The target is a cupredoxin family copper-binding protein from Rhodobacterales, and the site poses a problem of mixed chemistry. Its surface, mostly loops, sets phenylalanine and proline rings among histidines and charged side chains. A binder has to cover the nonpolar groups while compensating any polar group that it strips of water.

The target sequence is: MTTRRAFLAQSALGAAALAGLPRAAFAAGHQVTIQDFAFSPADLTVAAGDTVTFTNNDGAPHTATADGGAFDSGRMTRGMMSAITFETPGTYPYHCDFHPNMTGTITVT

The starting binder, a nanobody, is: QVQLQESGGGLVQAGGSLRLSCAASGSTISKYYTTWYRQAPGKQREWVATMSDDGETWYASSVEGRFTLSRDNAKNTVYLQMNSLKPEDTAVYYCNLGKGRTDYWGQGTQVTVSS

Here is the predicted structure of the unmutated complex.
């Protein structure tokens, strides 16, 4: 036999309070592939604490070098990778130091 | 201020050789990464070869073993020696100097390889 129990701790007011909460706390990994003298994706949005791994698939050497100096992968020859963790929100345009018309942007939220 | 002049292109029979020159004025060529590109009609520009500021070189697989970069700092010039030329090497060849956010381009030199 079931009894009526007042197990109602709270009303549904909590649902509205969750609408603005940030995403889950785990950092994510992202990939930027360098091929045919281009960063792919060229424009990438990540959360603070996320890691971006740049991988050079070209025979030519490349870098991912922030225009303002915030990061620099160093020289990546064929098949090399560089992982960079972004802690500070902001917009970070970058380029290849060897081939200046190769450009991209990392946006950190 | 910095200007590049490509030269050395022309018409050559398959199997022949040409040497392209990229002569710089207004700055020292060895401060830059020097890259040769080429573009055939109706095709995308393609990478050919790169020389770093310290003289290390890299080549596209299509030209490796046939093309050789060299630099003469006294003449402020980078050379592309092209041996064993094939009709598919026919293109306008462009020299680029790059460093950081700064680059410079020549106007190109035509290479035509007849079969």
């Amino acid at each position: 036999m079931t009894t009526r129990r007042a197990f109602l701790a709270q009303s549904a007011l909590g649902a509205a309070a969750l609408a603005g909460l940030p995403r889950a706390a785990f950092a994510a990994g992202h990939q930027v592939t360098i091929q045919d003298f281009a960063f792919s994706p060229a424009d990438l949005t990540v959360a603070a604490g996320d890691t971006v791994t740049f991988t050079n698939n070209d025979g030519a050497p490349h870098t991912a070098t922030a225009d303002g100096g915030a990061f620099d992968s160093g020289r990546m020859t064929r098949g090399m990778m560089s992982a960079i963790t972004f802690e500070t929100p902001g917009t970070y345009p970058y380029h290849c130091d060897f081939h200046p018309n190769m450009t991209g942007t990392i946006t950190v939220t | 201020q910095v200007q590049l002049q490509e030269s050395g292109g022309g018409l050559v029979q398959a199997g022949g050789s040409l040497r392209l020159s990229c002569a710089a004025s207004g700055s020292t060529i060895s401060k830059y990464y020097t890259t040769w590109y080429r573009q055939a009609p109706g095709k995308q520009r393609e990478w050919v070869a790169t020389m770093s500021d310290d003289g290390e070189t890299w080549y596209a697989s299509s030209v490796e073993g046939r093309f050789t970069l060299s630099r003469d700092n006294a003449k402020n010039t980078v050379y592309l020696q092209m041996n064993s030329l094939k009709p598919e090497d026919t293109a306008v060849y462009y020299c680029n100097l790059g460093k950081g956010r700064t680059d410079y381009w020549g106007q190109g030199t035509q290479v035509t390889v007849s079969s």

Every structure and outcome here comes from computation, with no binding measured in an experiment. Residues are numbered sequentially along each chain, not by an antibody scheme. Each design is made from, and compared with, the best one so far, called the reference.

## Design 1: W58->G

The CDR2 swap W58->G is predicted to be deleterious. Neither this binder nor the starting one is placed reliably on the target, so no lost contact can be named. Removing the indole may cost useful packing surface.

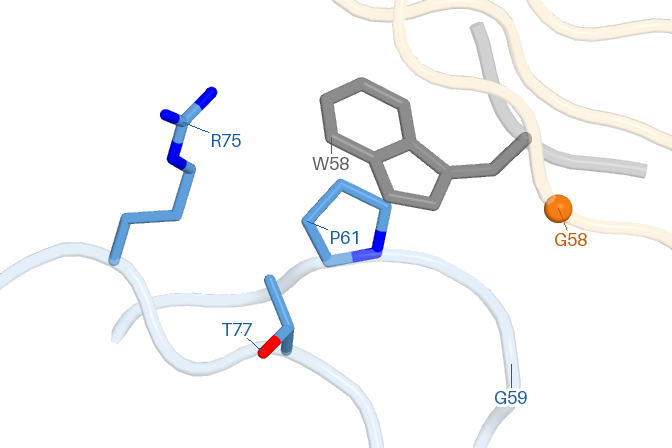
W58->G, with the old side chain in gray, the new residue in orange, and target G59, P61, R75 and T77 in blue. The close-ups each come from a single predicted structure, whose polar contacts are dashed; some don't hold up in repeat predictions, and the text doesn't count them.

## Design 2: S52->H

Also in CDR2, S52->H is predicted to destabilize the complex. The binding geometry remains uncertain, though a ring may be too large for the space that serine occupies.

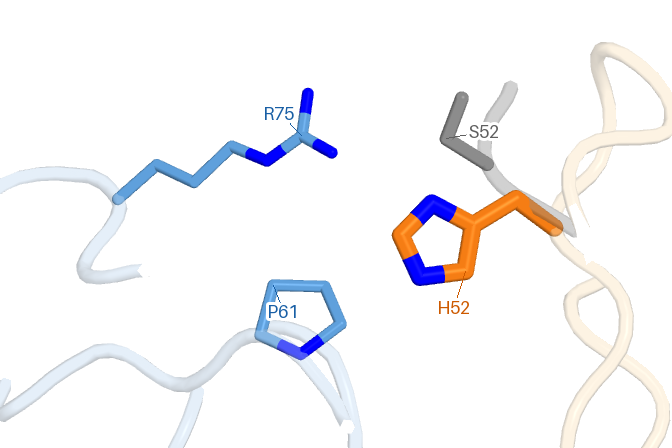
S52->H with target P61 and R75.

## Design 3: G98->R

In CDR3, G98->R is predicted to be deleterious. A long, charged side chain replaces the most flexible residue, but without a dependable pose the cause is unresolved.

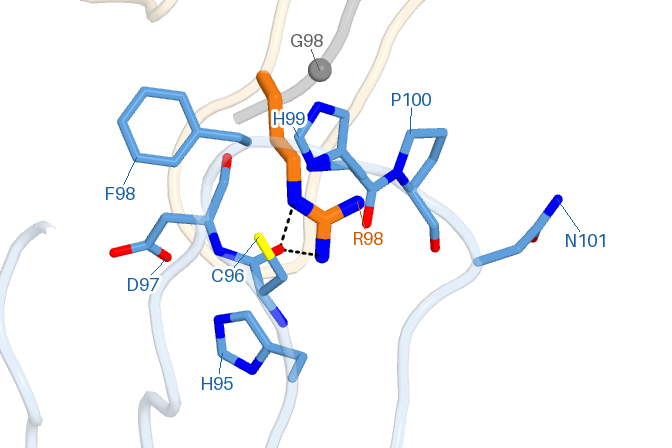
G98->R with the target stretch from H95 to N101.

## Design 4: R101->K

The CDR3 swap R101->K is predicted to be neutral and is not kept. This model does settle into a credible pose, where the lysine lies against target D67 and H95 and forms a salt bridge with the aspartate. Retaining the positive charge may explain why the outcome changes so little.

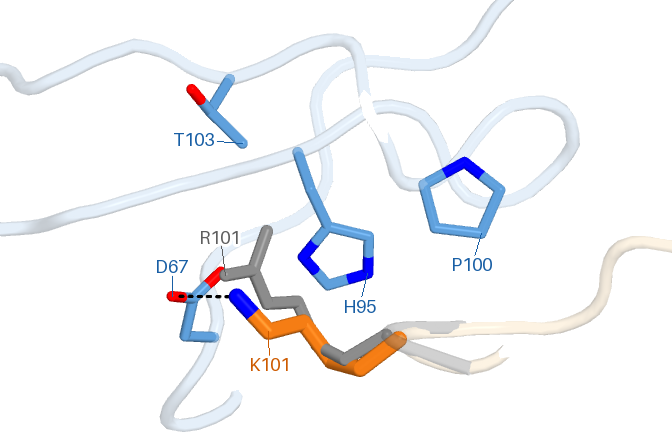
R101->K with target D67, H95, P100 and T103.

## Design 5: S52->F

S52->F is predicted to destabilize the complex. Contacts again cannot be assigned, but a polar ring and a nonpolar ring both fare worse than serine, which suggests a limit on size.

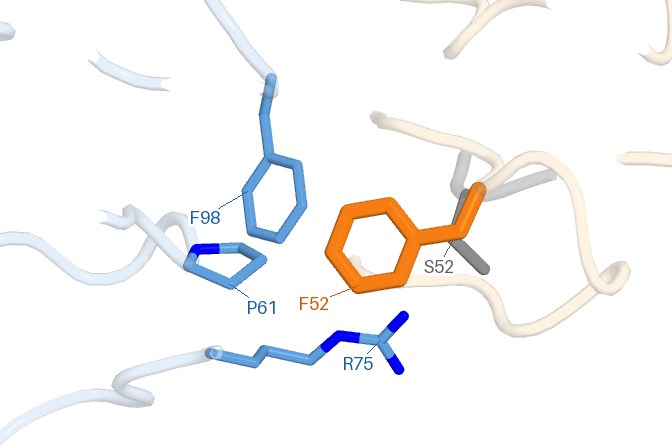
S52->F with target P61, R75 and F98.

## Design 6: E56->N

In CDR2, E56->N is predicted to be neutral, and the reference stands. A shorter, uncharged side chain seems tolerated, although the placement is too uncertain to show why.

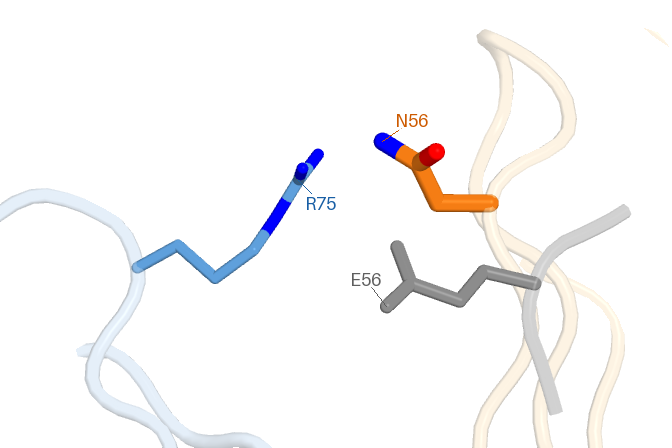
E56->N with target R75.

## Design 7: G100->D

G100->D is predicted to be deleterious. Aspartate adds charge and restricts the CDR3 backbone. Either could matter, and no trustworthy pose distinguishes them.

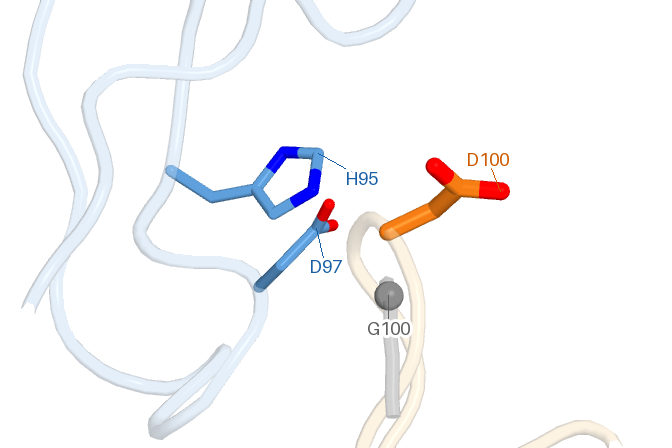
G100->D with target H95 and D97.

## Design 8: G98->S + G100->S

Together, G98->S + G100->S are predicted to destabilize the complex. CDR3 may need the flexibility of a glycine, but the contacts are unknown and the effect cannot be assigned to either swap.

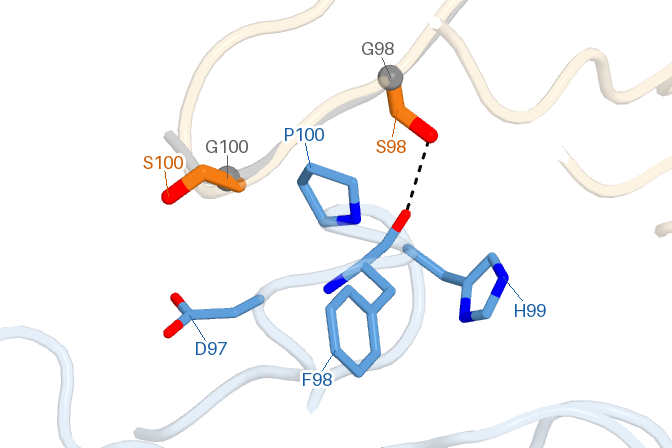
G98->S + G100->S with target D97 through P100, the old binder overlaid on the new pose.

## Design 9: G98->F

G98->F is predicted to be deleterious, so the starting sequence is still the reference. The pose is unreliable, but the similar result with arginine suggests that this position disfavors bulk, whether charged or not.

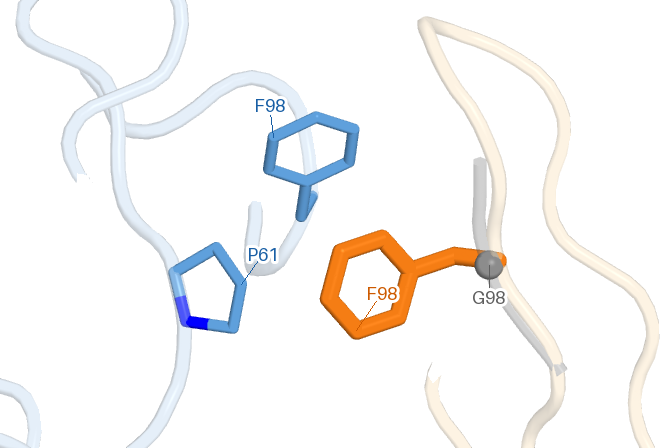
G98->F with target P61 and F98, the old binder overlaid on the new pose.

## Design 10: S52->A

S52->A is predicted to stabilize the complex greatly, and this design becomes the reference. The binder now takes a well-defined pose, in which its A52 only grazes target R75 and F98.

Such light contact does not explain so large a gain. One reading is that the serine hydroxyl is costly to bury beside the target's phenyl ring, while histidine and phenylalanine are too big. Alanine would avoid both problems and let its neighbors reach the target.

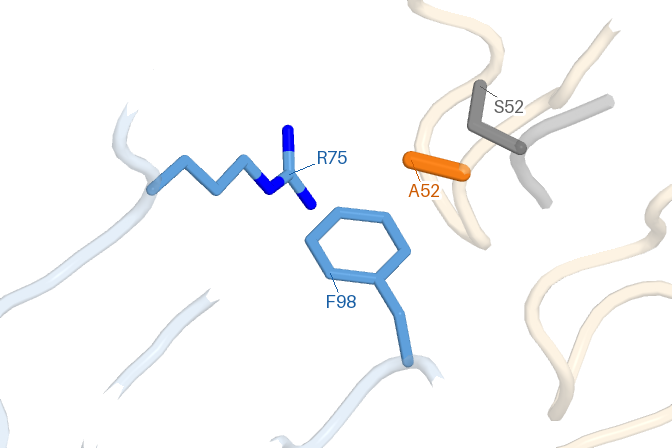
S52->A with target R75 and F98.

## Design 11: D54->S + R101->W

The pair D54->S + R101->W is predicted to be strongly deleterious. In the reference, binder D54 forms a salt bridge with target R75. Binder R101 pairs with target D67, rests against target H95 and hydrogen-bonds to the backbone of target P100.

After the swaps, the binder no longer has a reliable placement. Lost charge pairing is a likely cause, though the share of each swap is unknown.

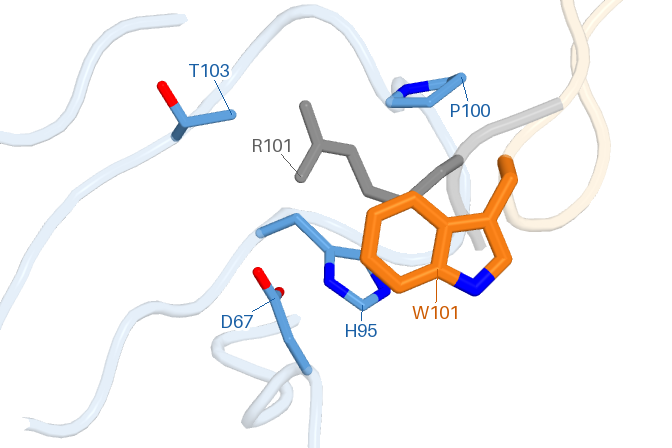
R101->W with target D67, H95, P100 and T103.

## Design 12: Y33->H

In CDR1, Y33->H is predicted to be beneficial, and it joins A52 in the reference. Like the tyrosine, the histidine hydrogen-bonds to target D97 and packs against target D97 and F98. Binder K99 now reaches that aspartate too. The smaller ring may do the same polar job while letting CDR3 settle closer.

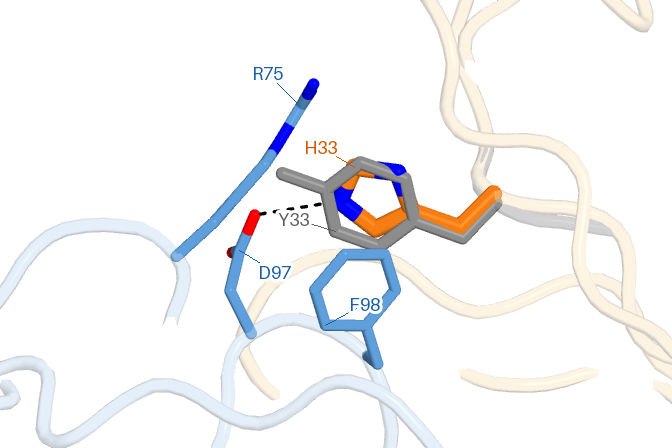
Y33->H with target R75, D97 and F98.

## Design 13: T50->W

The CDR2 swap T50->W is predicted to destabilize the complex severely. Threonine touches target P61 and F98. Tryptophan extends this to target F37, A60 and H99, with a hydrogen bond to the histidine. Binder Y37 and W105 also gain contact with target N101, and binder W58 with target A60.

However, binder H33 loses both its hydrogen bond and its packing with target D97, and binder W47 leaves target G59. The indole may wedge the binder into a poorer fit, so a longer list of contacts need not mean a better interface.

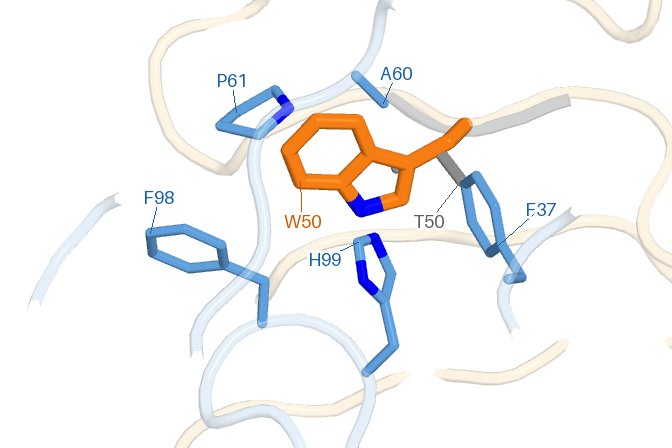
T50->W with target F37, A60, P61, F98 and H99, the old binder overlaid on the new pose.

## Design 14: T102->Y

In CDR3, T102->Y is predicted to be neutral and is not carried forward. Both side chains merely brush target P100. Binder D103 gains a hydrogen bond to target N101 while binder R101 loses its packing against target H95, changes that may cancel.

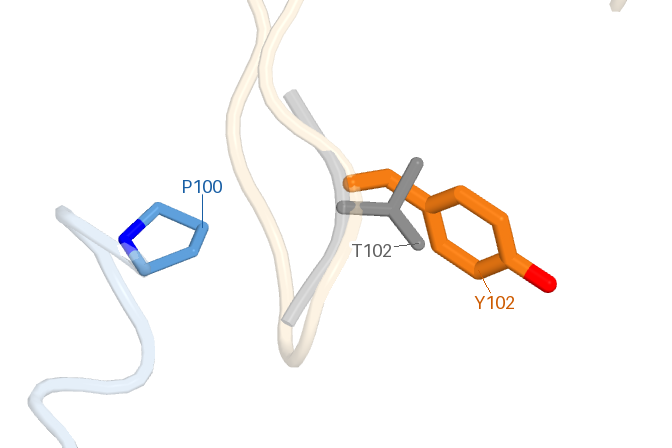
T102->Y with target P100.

## Design 15: H33->I

H33->I is predicted to be strongly deleterious. Isoleucine still lies against target D97 and F98, but its side chain cannot hydrogen-bond to the aspartate. Target D97 also loses its contact with binder K99 and its backbone-to-backbone hydrogen bond with binder G100, and binder T50 parts from target P61. A branched hydrocarbon seems a poor substitute for a flat, polar ring beside this carboxylate.

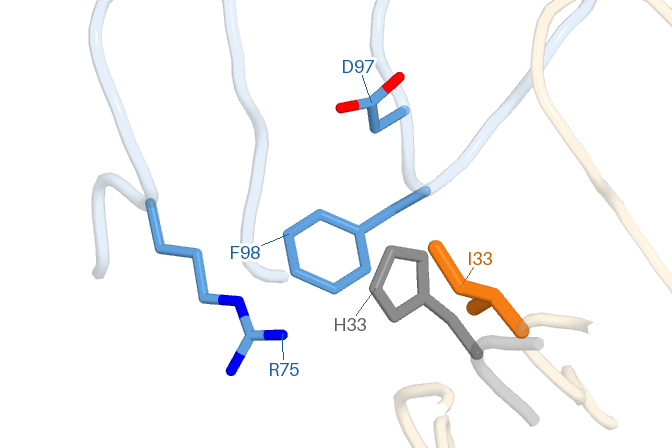
H33->I with target R75, D97 and F98.

## Design 16: G100->K

G100->K is predicted to destabilize the complex. The lysine backbone still hydrogen-bonds to target D97, but the link that glycine makes between the two main chains is gone. Since aspartate is also unfavorable here, the trouble probably lies in loop shape or crowding more than in the sign of the charge.

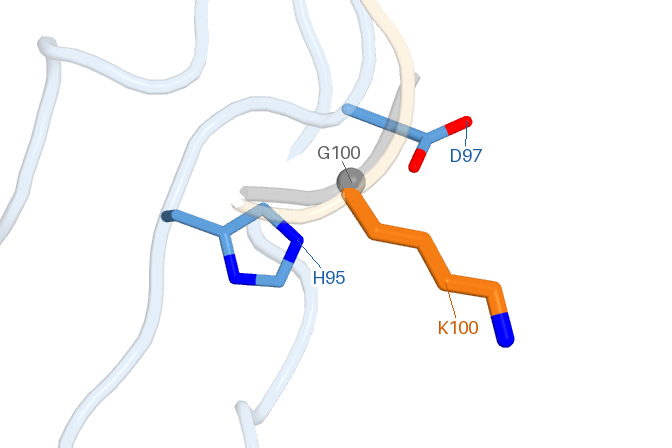
G100->K with target H95 and D97.

## Design 17: T50->N + G98->A

The combination T50->N + G98->A is predicted to stabilize the complex and becomes the reference. Binder N50 stays against target P61, gives up target F98 and hydrogen-bonds to target H99. Binder A98 packs against target P100, whereas the glycine only skims target D97 and F98. Binder T35 and R101 add packing with target H99 and D67, respectively.

In exchange, target D97 loses its hydrogen bond with binder H33, its packing with binder K99 and its main-chain link with binder G100. Modest side chains may improve the fit around target H99 and P100 enough to outweigh these losses, but neither swap can be credited alone.

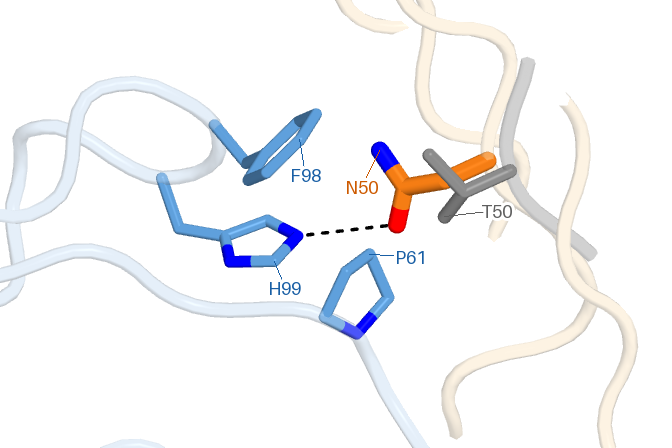
T50->N with target P61, F98 and H99.

## What this target wants

Design 17 is the best overall. It carries Y33->H + T50->N + S52->A + G98->A and is predicted to form a far more stable complex than the start, with a confidently modelled interface.

Its sequence is: QVQLQESGGGLVQAGGSLRLSCAASGSTISKYHTTWYRQAPGKQREWVANMADDGETWYASSVEGRFTLSRDNAKNTVYLQMNSLKPEDTAVYYCNLAKGRTDYWGQGTQVTVSS

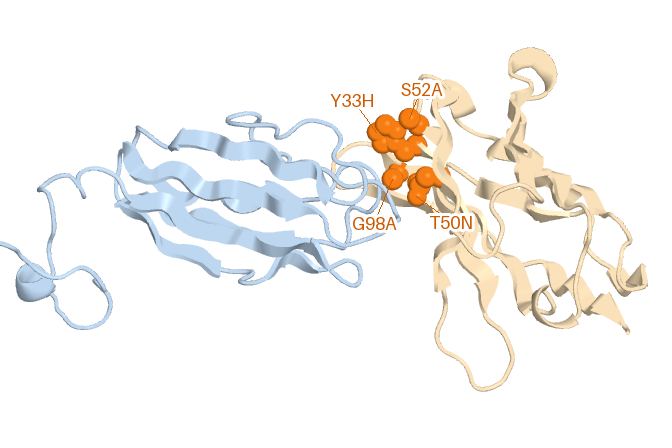
The whole final complex, with the target in pale blue, the binder in pale orange and the side chains that differ from the start as orange spheres.

The predictions favor aromatic packing supported by complementary charges. Binder W47 covers target F37, G59, A60 and P61, while binder W58 lies against target P61, R75, T77 and F98. The binder's acidic D53, D54 and E56 pair with target R75, and a positive side chain at binder position 101 meets target D67.

Elsewhere on the binder, they favor compact residues: a small polar ring at 33 against target D97 and F98, alanine at 52 beside target F98, and glycine at 100, whose backbone bonds to target H95 in the final model. Asparagine at 50 and alanine at 98 are favored as a pair, facing target H99 and P100.

The predictions argue against bulk at binder positions 50, 52 and 98, a branched hydrocarbon at 33, a charged side chain at 100, removal of the ring at 58, and loss of the charges at 54 and 101 together.